Researcher: The surface this nanobody covers is a patchwork of loops, helices and a strand on an anti-sigma factor antagonist from Pseudonocardiaceae.

The target sequence is: MNTFDSSSQLETAESAESASGPNVATAVEWHDRSAVLTVSGEIDMVTAPRFEEALLEALHKEPATLVVDLSGVDFFASAGLSSLVTAYQRTDEHTELRVVATNSATVRPLQVTALDNKIPVHATREEALAA

The starting nanobody is: QVQLVESGGGSVQPGESLRLSCQASGRNSDLNVMAWYRQAPGKQRELVARITWDGKKFYGDSAWGRFTISRDNTRNTVYLQMTSLNVEDTAVYYCNGYPSSGIFYADGSSYWGRGTQVTVSS

Structure prediction before any mutation:
């Protein structure tokens, strides 16, 4: 039986919380006062409510930083962008929202809507956490 | 390309105030997200404060309650008002800015100033 090992950057993280749906999966990992919400699959009108719920639940726990890691997302529709806007508007001066986006499915929609000018976008989880 | 130039650094005594400025210039210098970072000798660079084009602010733990970030979009300038300075605030302070919309840089890079020294000593 093969077990999939966690990345070394998770050595200081607390237990992850996760939620799954048909075409989207989410997991939350803590790094001190930063939360990393990792998202994989497709974000469309059907799955966006689960994505938004995960965003708002993570924000409710009042991290200093919420990193939304979209590197595993291979489709990202306007409903997903709306969820990020909602999360951005919910933040205050104590919580910063940051995004990891690595492929055209996520980068292009962020650029076209100019959301990357409001929310810092990074190429790696490590850069987003170190920002 | 964009150039970021910091000013306003200097030497002060504990409890005093300083105001840092950073002006962006050059083509596409209307940076939508701007920030102040600092690096003390022997320490890693840390975020002090960040501000978006529309004025949404974020403060790191070291700045909370003592520092105020602001910006003047007509002059492409970001400010850091620092009050109640103490010795632990001694560092080089760097201005940072993210590119404006419409262009994604493949390496994810932002623009950095060369820094301005702040020294707090009795």

Modeller: Every structure and binding outcome here is computed, and none is measured. Numbering runs sequentially along each chain, not by an antibody scheme.

Researcher: The starting design is the current lead. Its CDR3 residue Phe104 rests against target Val107. What does F104D do?

Modeller: It is predicted to impair binding. No reliable pose emerges, but a carboxylate probably sits poorly beside nonpolar valine.

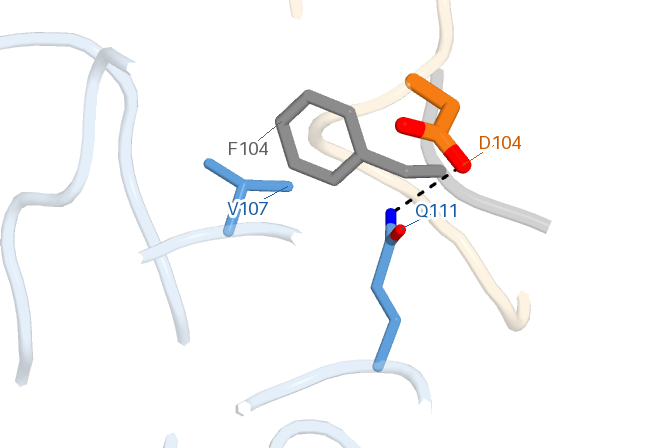
F104D is shown with the old side chain gray, the new one orange, and target Val107 and Gln111 blue. Only one of the repeated predictions is pictured each time, with dashes for its possible hydrogen bonds; the description keeps to bonds found in a majority of the models.

Researcher: In CDR2, Phe58 lies against target His94, Thr95 and Glu96. What about F58R?

Modeller: Predicted binding is greatly impaired, and the placement is uncertain. Arginine could pair with glutamate, but this stretch seems to prefer a flat ring.

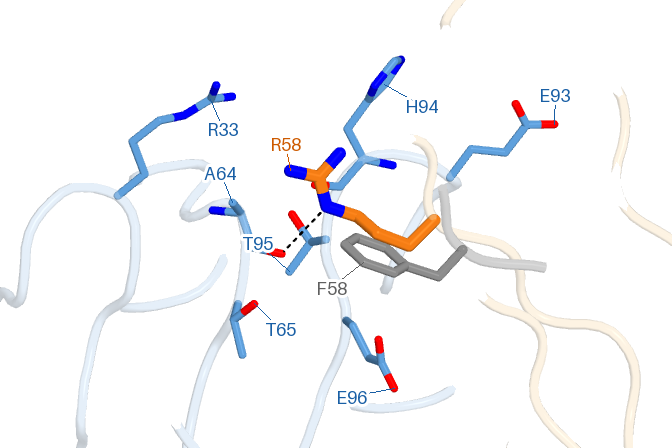
F58R is shown near target His94, Thr95 and Glu96.

Researcher: And S100V with F104M? Binder Ser100 grazes target Asn117, while Phe104 meets target Val107.

Modeller: Together they are predicted to impair binding severely. Branched valine might crowd the loop, but there is no dependable pose, and neither mutation is isolated.

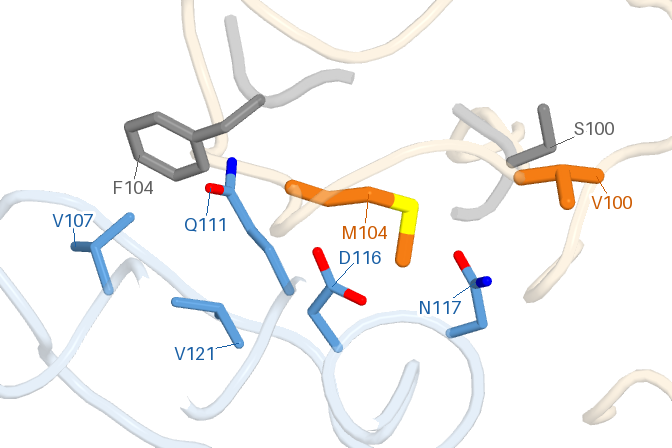
S100V and F104M are overlaid on the earlier pose, near target Val107 and Asn117.

Researcher: Asn32 in CDR1 hydrogen-bonds to target Asn117. Arg50 in CDR2 forms a salt bridge with target Glu96, though near the target's like-charged Arg98. How does N32T with R50S fare?

Modeller: This candidate is predicted to impair binding. Its pose is unresolved, but the shorter side chains may fall short of one or both partners.

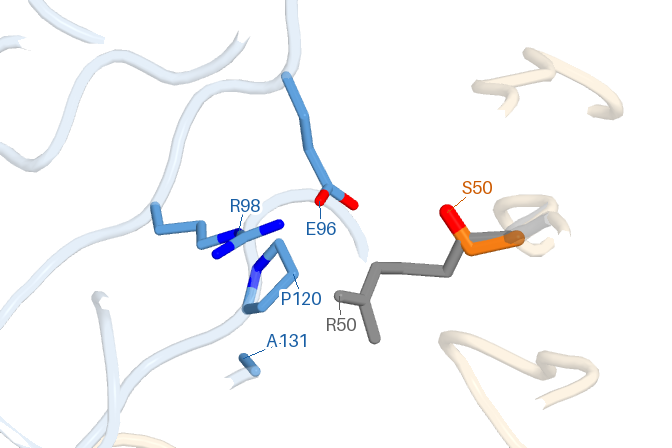
R50S is overlaid on the earlier pose, near target Glu96 and Arg98.

Researcher: Pro99 in CDR3 has no consistent target contact. What happens with P99D?

Modeller: The prediction is a large impairment of binding, with no trustworthy pose. Contacts don't explain it; perhaps proline holds the loop's shape, or the added charge is unwelcome.

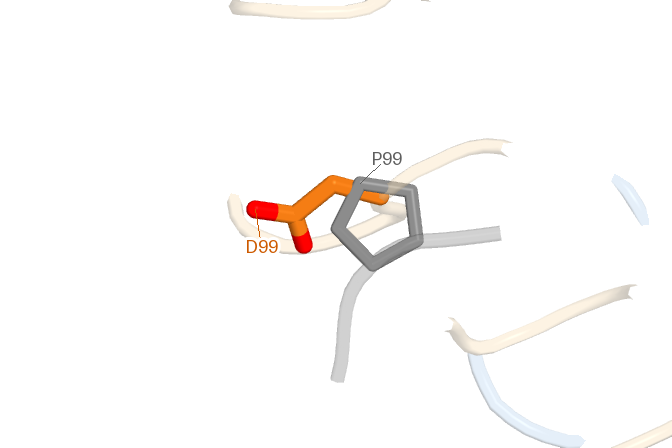
P99D is shown with no target residue close enough to draw.

Researcher: What about S101A with F104G? Binder Ser101 brushes target Asp116, and Phe104 leans on target Val107.

Modeller: Predicted binding is essentially unchanged, so neither is kept. Ala101 makes a backbone hydrogen bond to Asp116 and touches target Val121, while Gly104 has no lasting contact. The gains may offset the loss, or the ring may matter little.

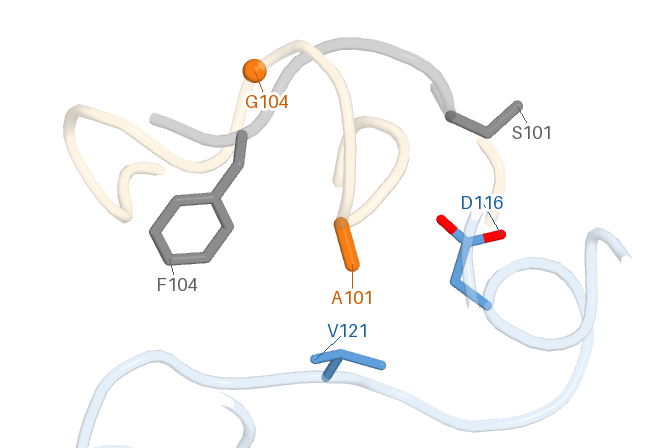
S101A and F104G are shown near target Asp116 and Val121, with the old binder overlaid on the new pose.

Researcher: And N32D, where binder Asn32 touches and hydrogen-bonds to target Asn117?

Modeller: That is predicted to impair binding sharply, leaving no clear pose. Aspartate is similar in size, so the likely cause is its charge or the loss of the amide's hydrogen-bond donor.

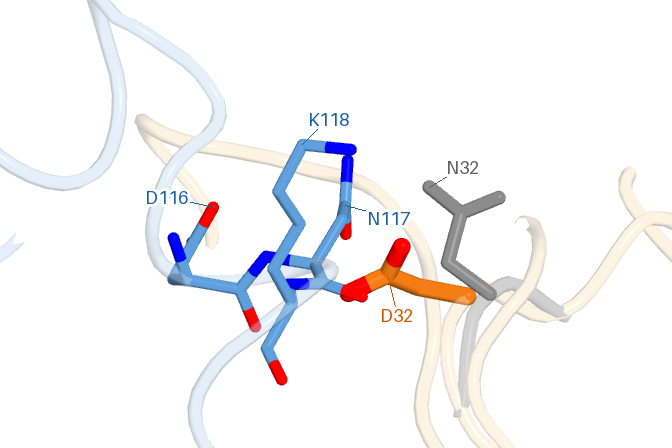
N32D is overlaid on the earlier pose, near target Asp116, Asn117 and Lys118.

Researcher: Lys56 in CDR2 lies along target Tyr88 and hydrogen-bonds to the backbone and side chain of target Thr91. What does K56E do?

Modeller: Modelled binding is heavily impaired. The geometry is uncertain, but glutamate cannot donate hydrogen bonds as lysine does, and nearby target Asp92 may repel it.

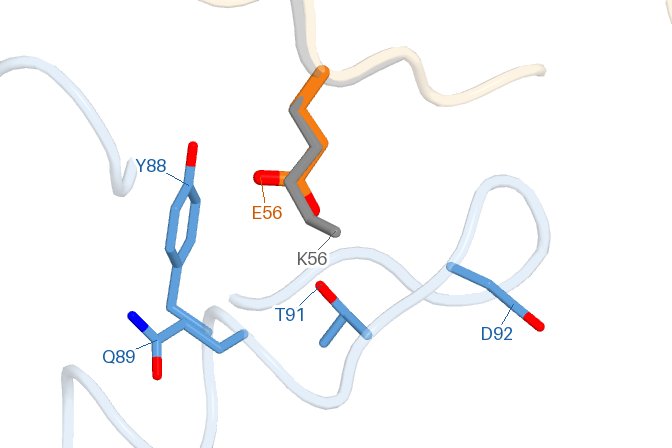
K56E is overlaid on the earlier pose, near target Tyr88, Thr91 and Asp92.

Researcher: Take R50Q with T52D. Binder Arg50 pairs with target Glu96, and binder Thr52 touches target Lys118.

Modeller: The pair is predicted to impair binding and gives no settled pose. Both candidates that replace Arg50 suffer, suggesting its salt bridge matters, although each carries a second mutation.

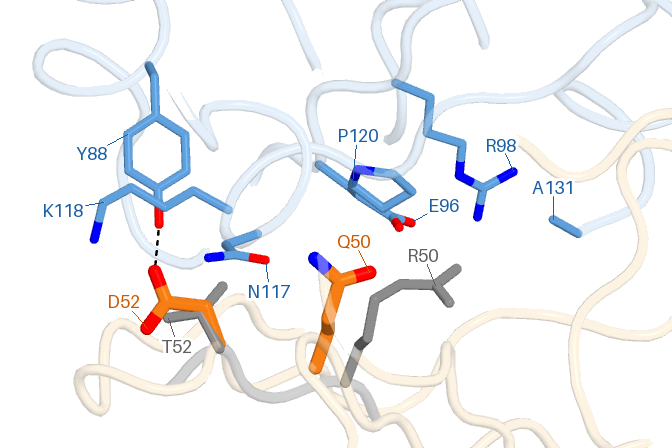
R50Q and T52D are shown near target Glu96, Arg98 and Lys118.

Researcher: What if F104S alone removes the ring that meets target Val107?

Modeller: Predicted binding holds level, and the current lead stays. Ser104 only skims target Val121. The ring therefore looks dispensable here, which points to charge as the trouble with aspartate.

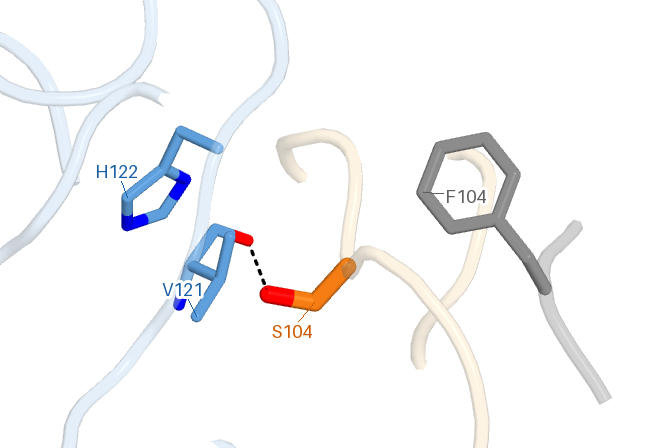
F104S is shown near target Val121 and His122, with the old binder overlaid on the new pose.

Researcher: And F58K with Y59A? Binder Phe58 covers target His94 to Glu96, while Tyr59 lies against target Glu93, their backbones hydrogen-bonded.

Modeller: This is predicted to impair binding badly, with no convincing pose. Losing both rings probably strips away packing, though their shares cannot be separated.

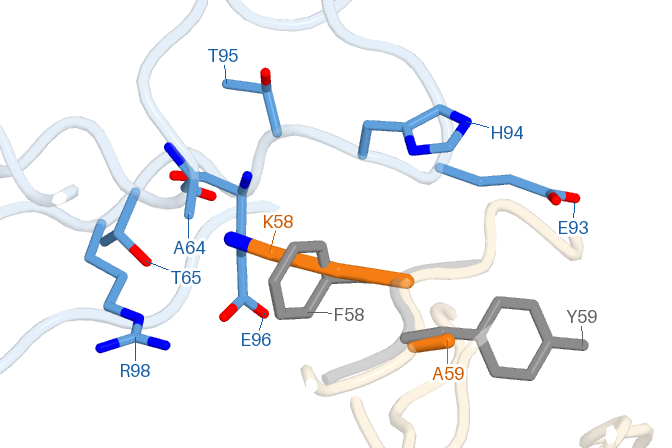
F58K and Y59A are overlaid on the earlier pose, near target Glu93, His94, Thr95 and Glu96.

Researcher: Tyr105 in CDR3 makes no stable target contact. What about Y105W?

Modeller: It is predicted to improve binding, and this candidate becomes the current lead. Trp105 settles against target Pro120 and Val121. Binder Ile103 gains contacts with target Val107, Gln111 and Asp116, although binder Asp54 loses its hydrogen bond to target Tyr88. The larger ring plausibly reaches a nonpolar patch and helps seat the loop.

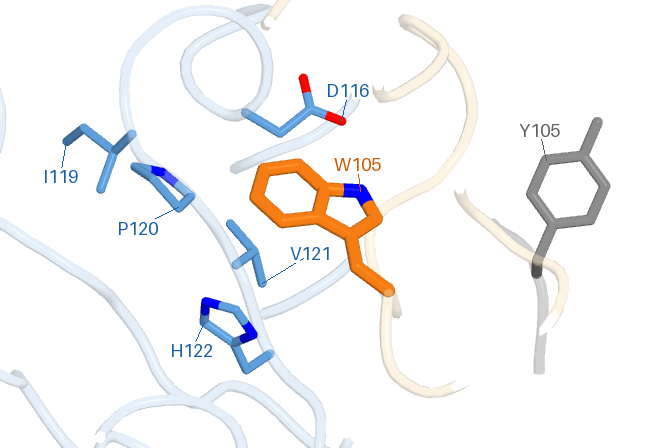
Y105W is shown near target Pro120 and Val121, with the old binder overlaid on the new pose.

Researcher: How does Y59R fare, given binder Tyr59's packing and backbone bond with target Glu93?

Modeller: Binding is predicted to be impaired. Arg59 keeps both contacts and adds a salt bridge to Glu93, but binder Lys57 loses its contact with that glutamate, as does binder Ile103 with target Val121. The new charge pair apparently does not repay the lost packing.

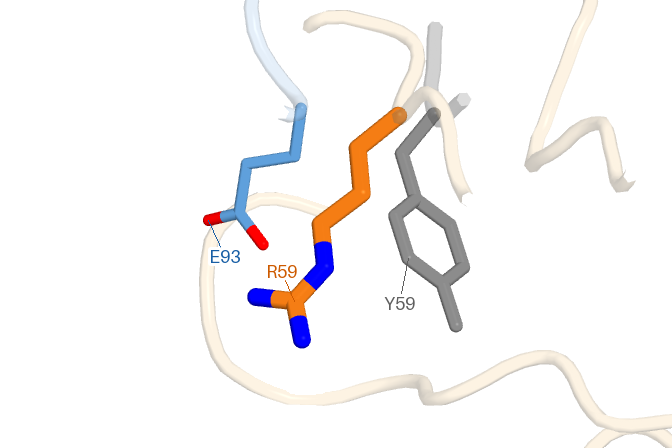
Y59R is shown beside target Glu93.

Researcher: Asp54 in CDR2 forms a salt bridge with target Lys118. What does D54E change?

Modeller: Predicted binding improves, so it joins Y105W in the current lead. Glu54 makes the same bridge, so the contacts offer no clear explanation; its extra reach may ease the geometry.

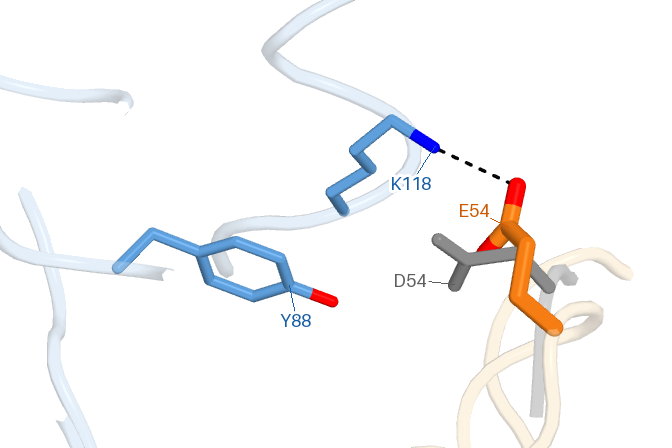
D54E is shown near target Tyr88 and Lys118.

Researcher: Binder Ile103 now nestles among target Val107, Gln111, Asp116 and Val121. And I103E?

Modeller: It is predicted to impair binding strongly and is dropped. No firm pose results, but a carboxylate among valines and beside an aspartate would probably be costly.

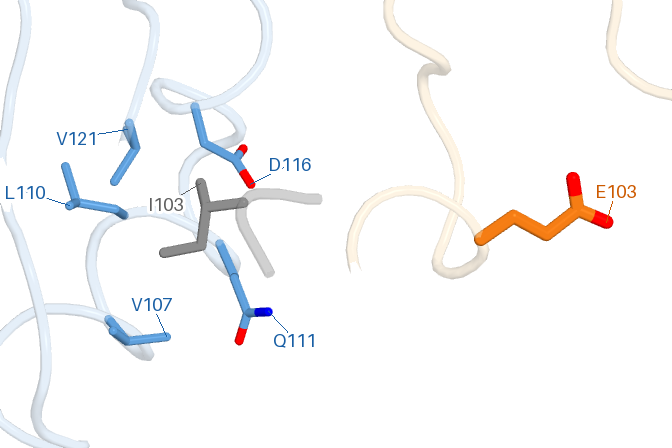
I103E is overlaid on the earlier pose, near target Val107, Gln111, Asp116 and Val121.

Researcher: What about T52W with S110G? Binder Thr52 now only grazes target Tyr88 and Lys118, and Ser110 in CDR3 has no regular partner on the target.

Modeller: This candidate is predicted to improve binding greatly and becomes the current lead. Trp52 hydrogen-bonds to the backbone of target Asn117 and presses against target Lys118 and Pro120, while binder Asn32 loses its packing against Asn117. Gly110 still lacks a regular contact. The indole, offering a broad face and a donor, could explain the gain, but neither mutation is assessed alone.

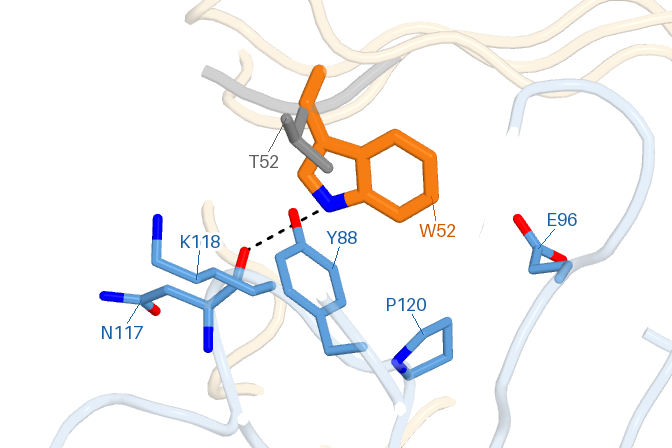
T52W is shown near target Asn117, Lys118 and Pro120.

Researcher: And S100A with I103Y? In the current lead, Ser100 brushes target Asn117, and Ile103 no longer holds a consistent contact.

Modeller: Predicted binding is impaired, so both are left out. Ala100 still brushes Asn117, and Tyr103 just reaches target Asp116. Binder Trp105 trades target Pro120 for Val107, while binder Phe104 gains Pro120 and binder Asp61 gains packing against target Arg33. The rearranged CDR3 rings may fit less well.

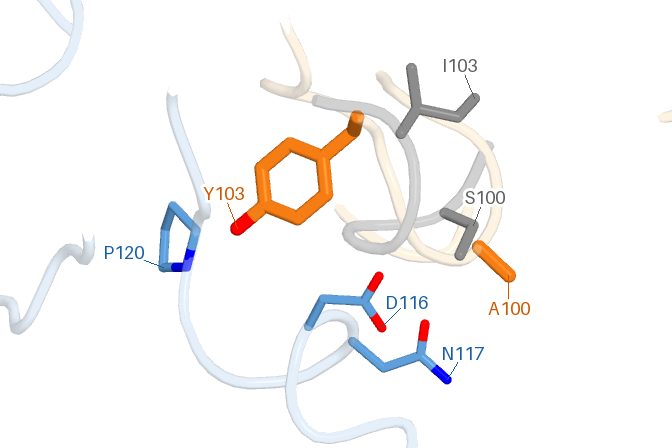
S100A and I103Y are shown near target Asp116, Asn117 and Pro120.

Researcher: Binder Ser101 lightly touches target Asp116 and Asn117. What does S101G do?

Modeller: It leaves predicted binding about the same and is not adopted. Gly101 makes a backbone hydrogen bond to Asn117, and the serine side chain seems to contribute little.

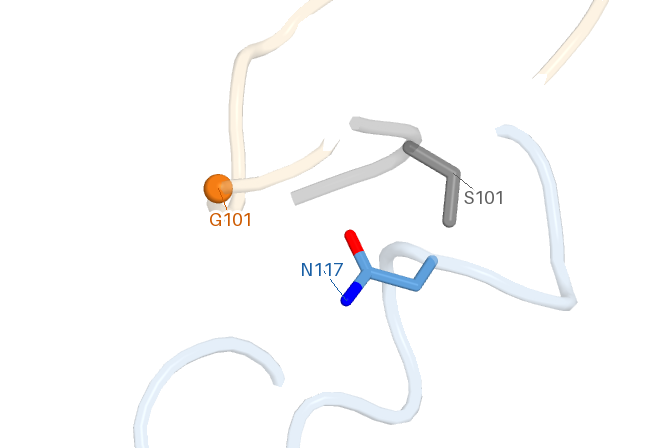
S101G is shown near target Asn117, with the old binder overlaid on the new pose.

Researcher: Which design comes out best overall?

Modeller: The one carrying T52W, D54E, Y105W and S110G. It is predicted to bind far better than the start, and its interface is modelled with confidence.

Its sequence is: QVQLVESGGGSVQPGESLRLSCQASGRNSDLNVMAWYRQAPGKQRELVARIWWEGKKFYGDSAWGRFTISRDNTRNTVYLQMTSLNVEDTAVYYCNGYPSSGIFWADGSGYWGRGTQVTVSS

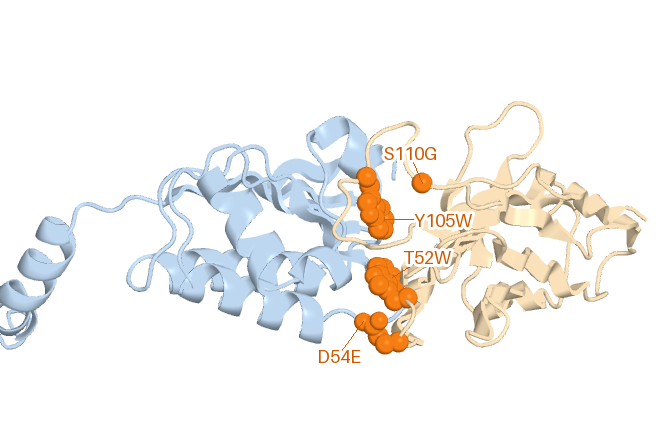
The whole final complex shows the target in pale blue, the binder in pale orange, and side chains that differ from the start as orange spheres.

Researcher: What does this target want from a binder?

Modeller: The predictions favor a CDR2 that combines aromatic packing with well-placed charges. Binder Phe58 and Tyr59 cover the target from Glu93 to Glu96, and binder Trp52 lies against target Lys118 and Pro120. Binder Arg50 and Glu54 supply opposite charges to target Glu96 and Lys118, respectively, while binder Lys56 donates hydrogen bonds to target Thr91. In CDR1, the neutral amide of Asn32 suits target Asn117. Framework Asp61 and Trp64 also reach the target, at Arg33 and His94, though no candidate probes them.

In CDR3, the predictions favor keeping Pro99 and placing tryptophan at 105, where it covers target Pro120 and shares a backbone hydrogen bond with target Val121. Small residues appear tolerated at binder position 101 and, at least in the starting design, at 104. The predictions argue against acidic side chains at binder positions 32, 56, 99, 103 and 104, and against trading the rings at 58 and 59 for positive charges, even with a target glutamate close by.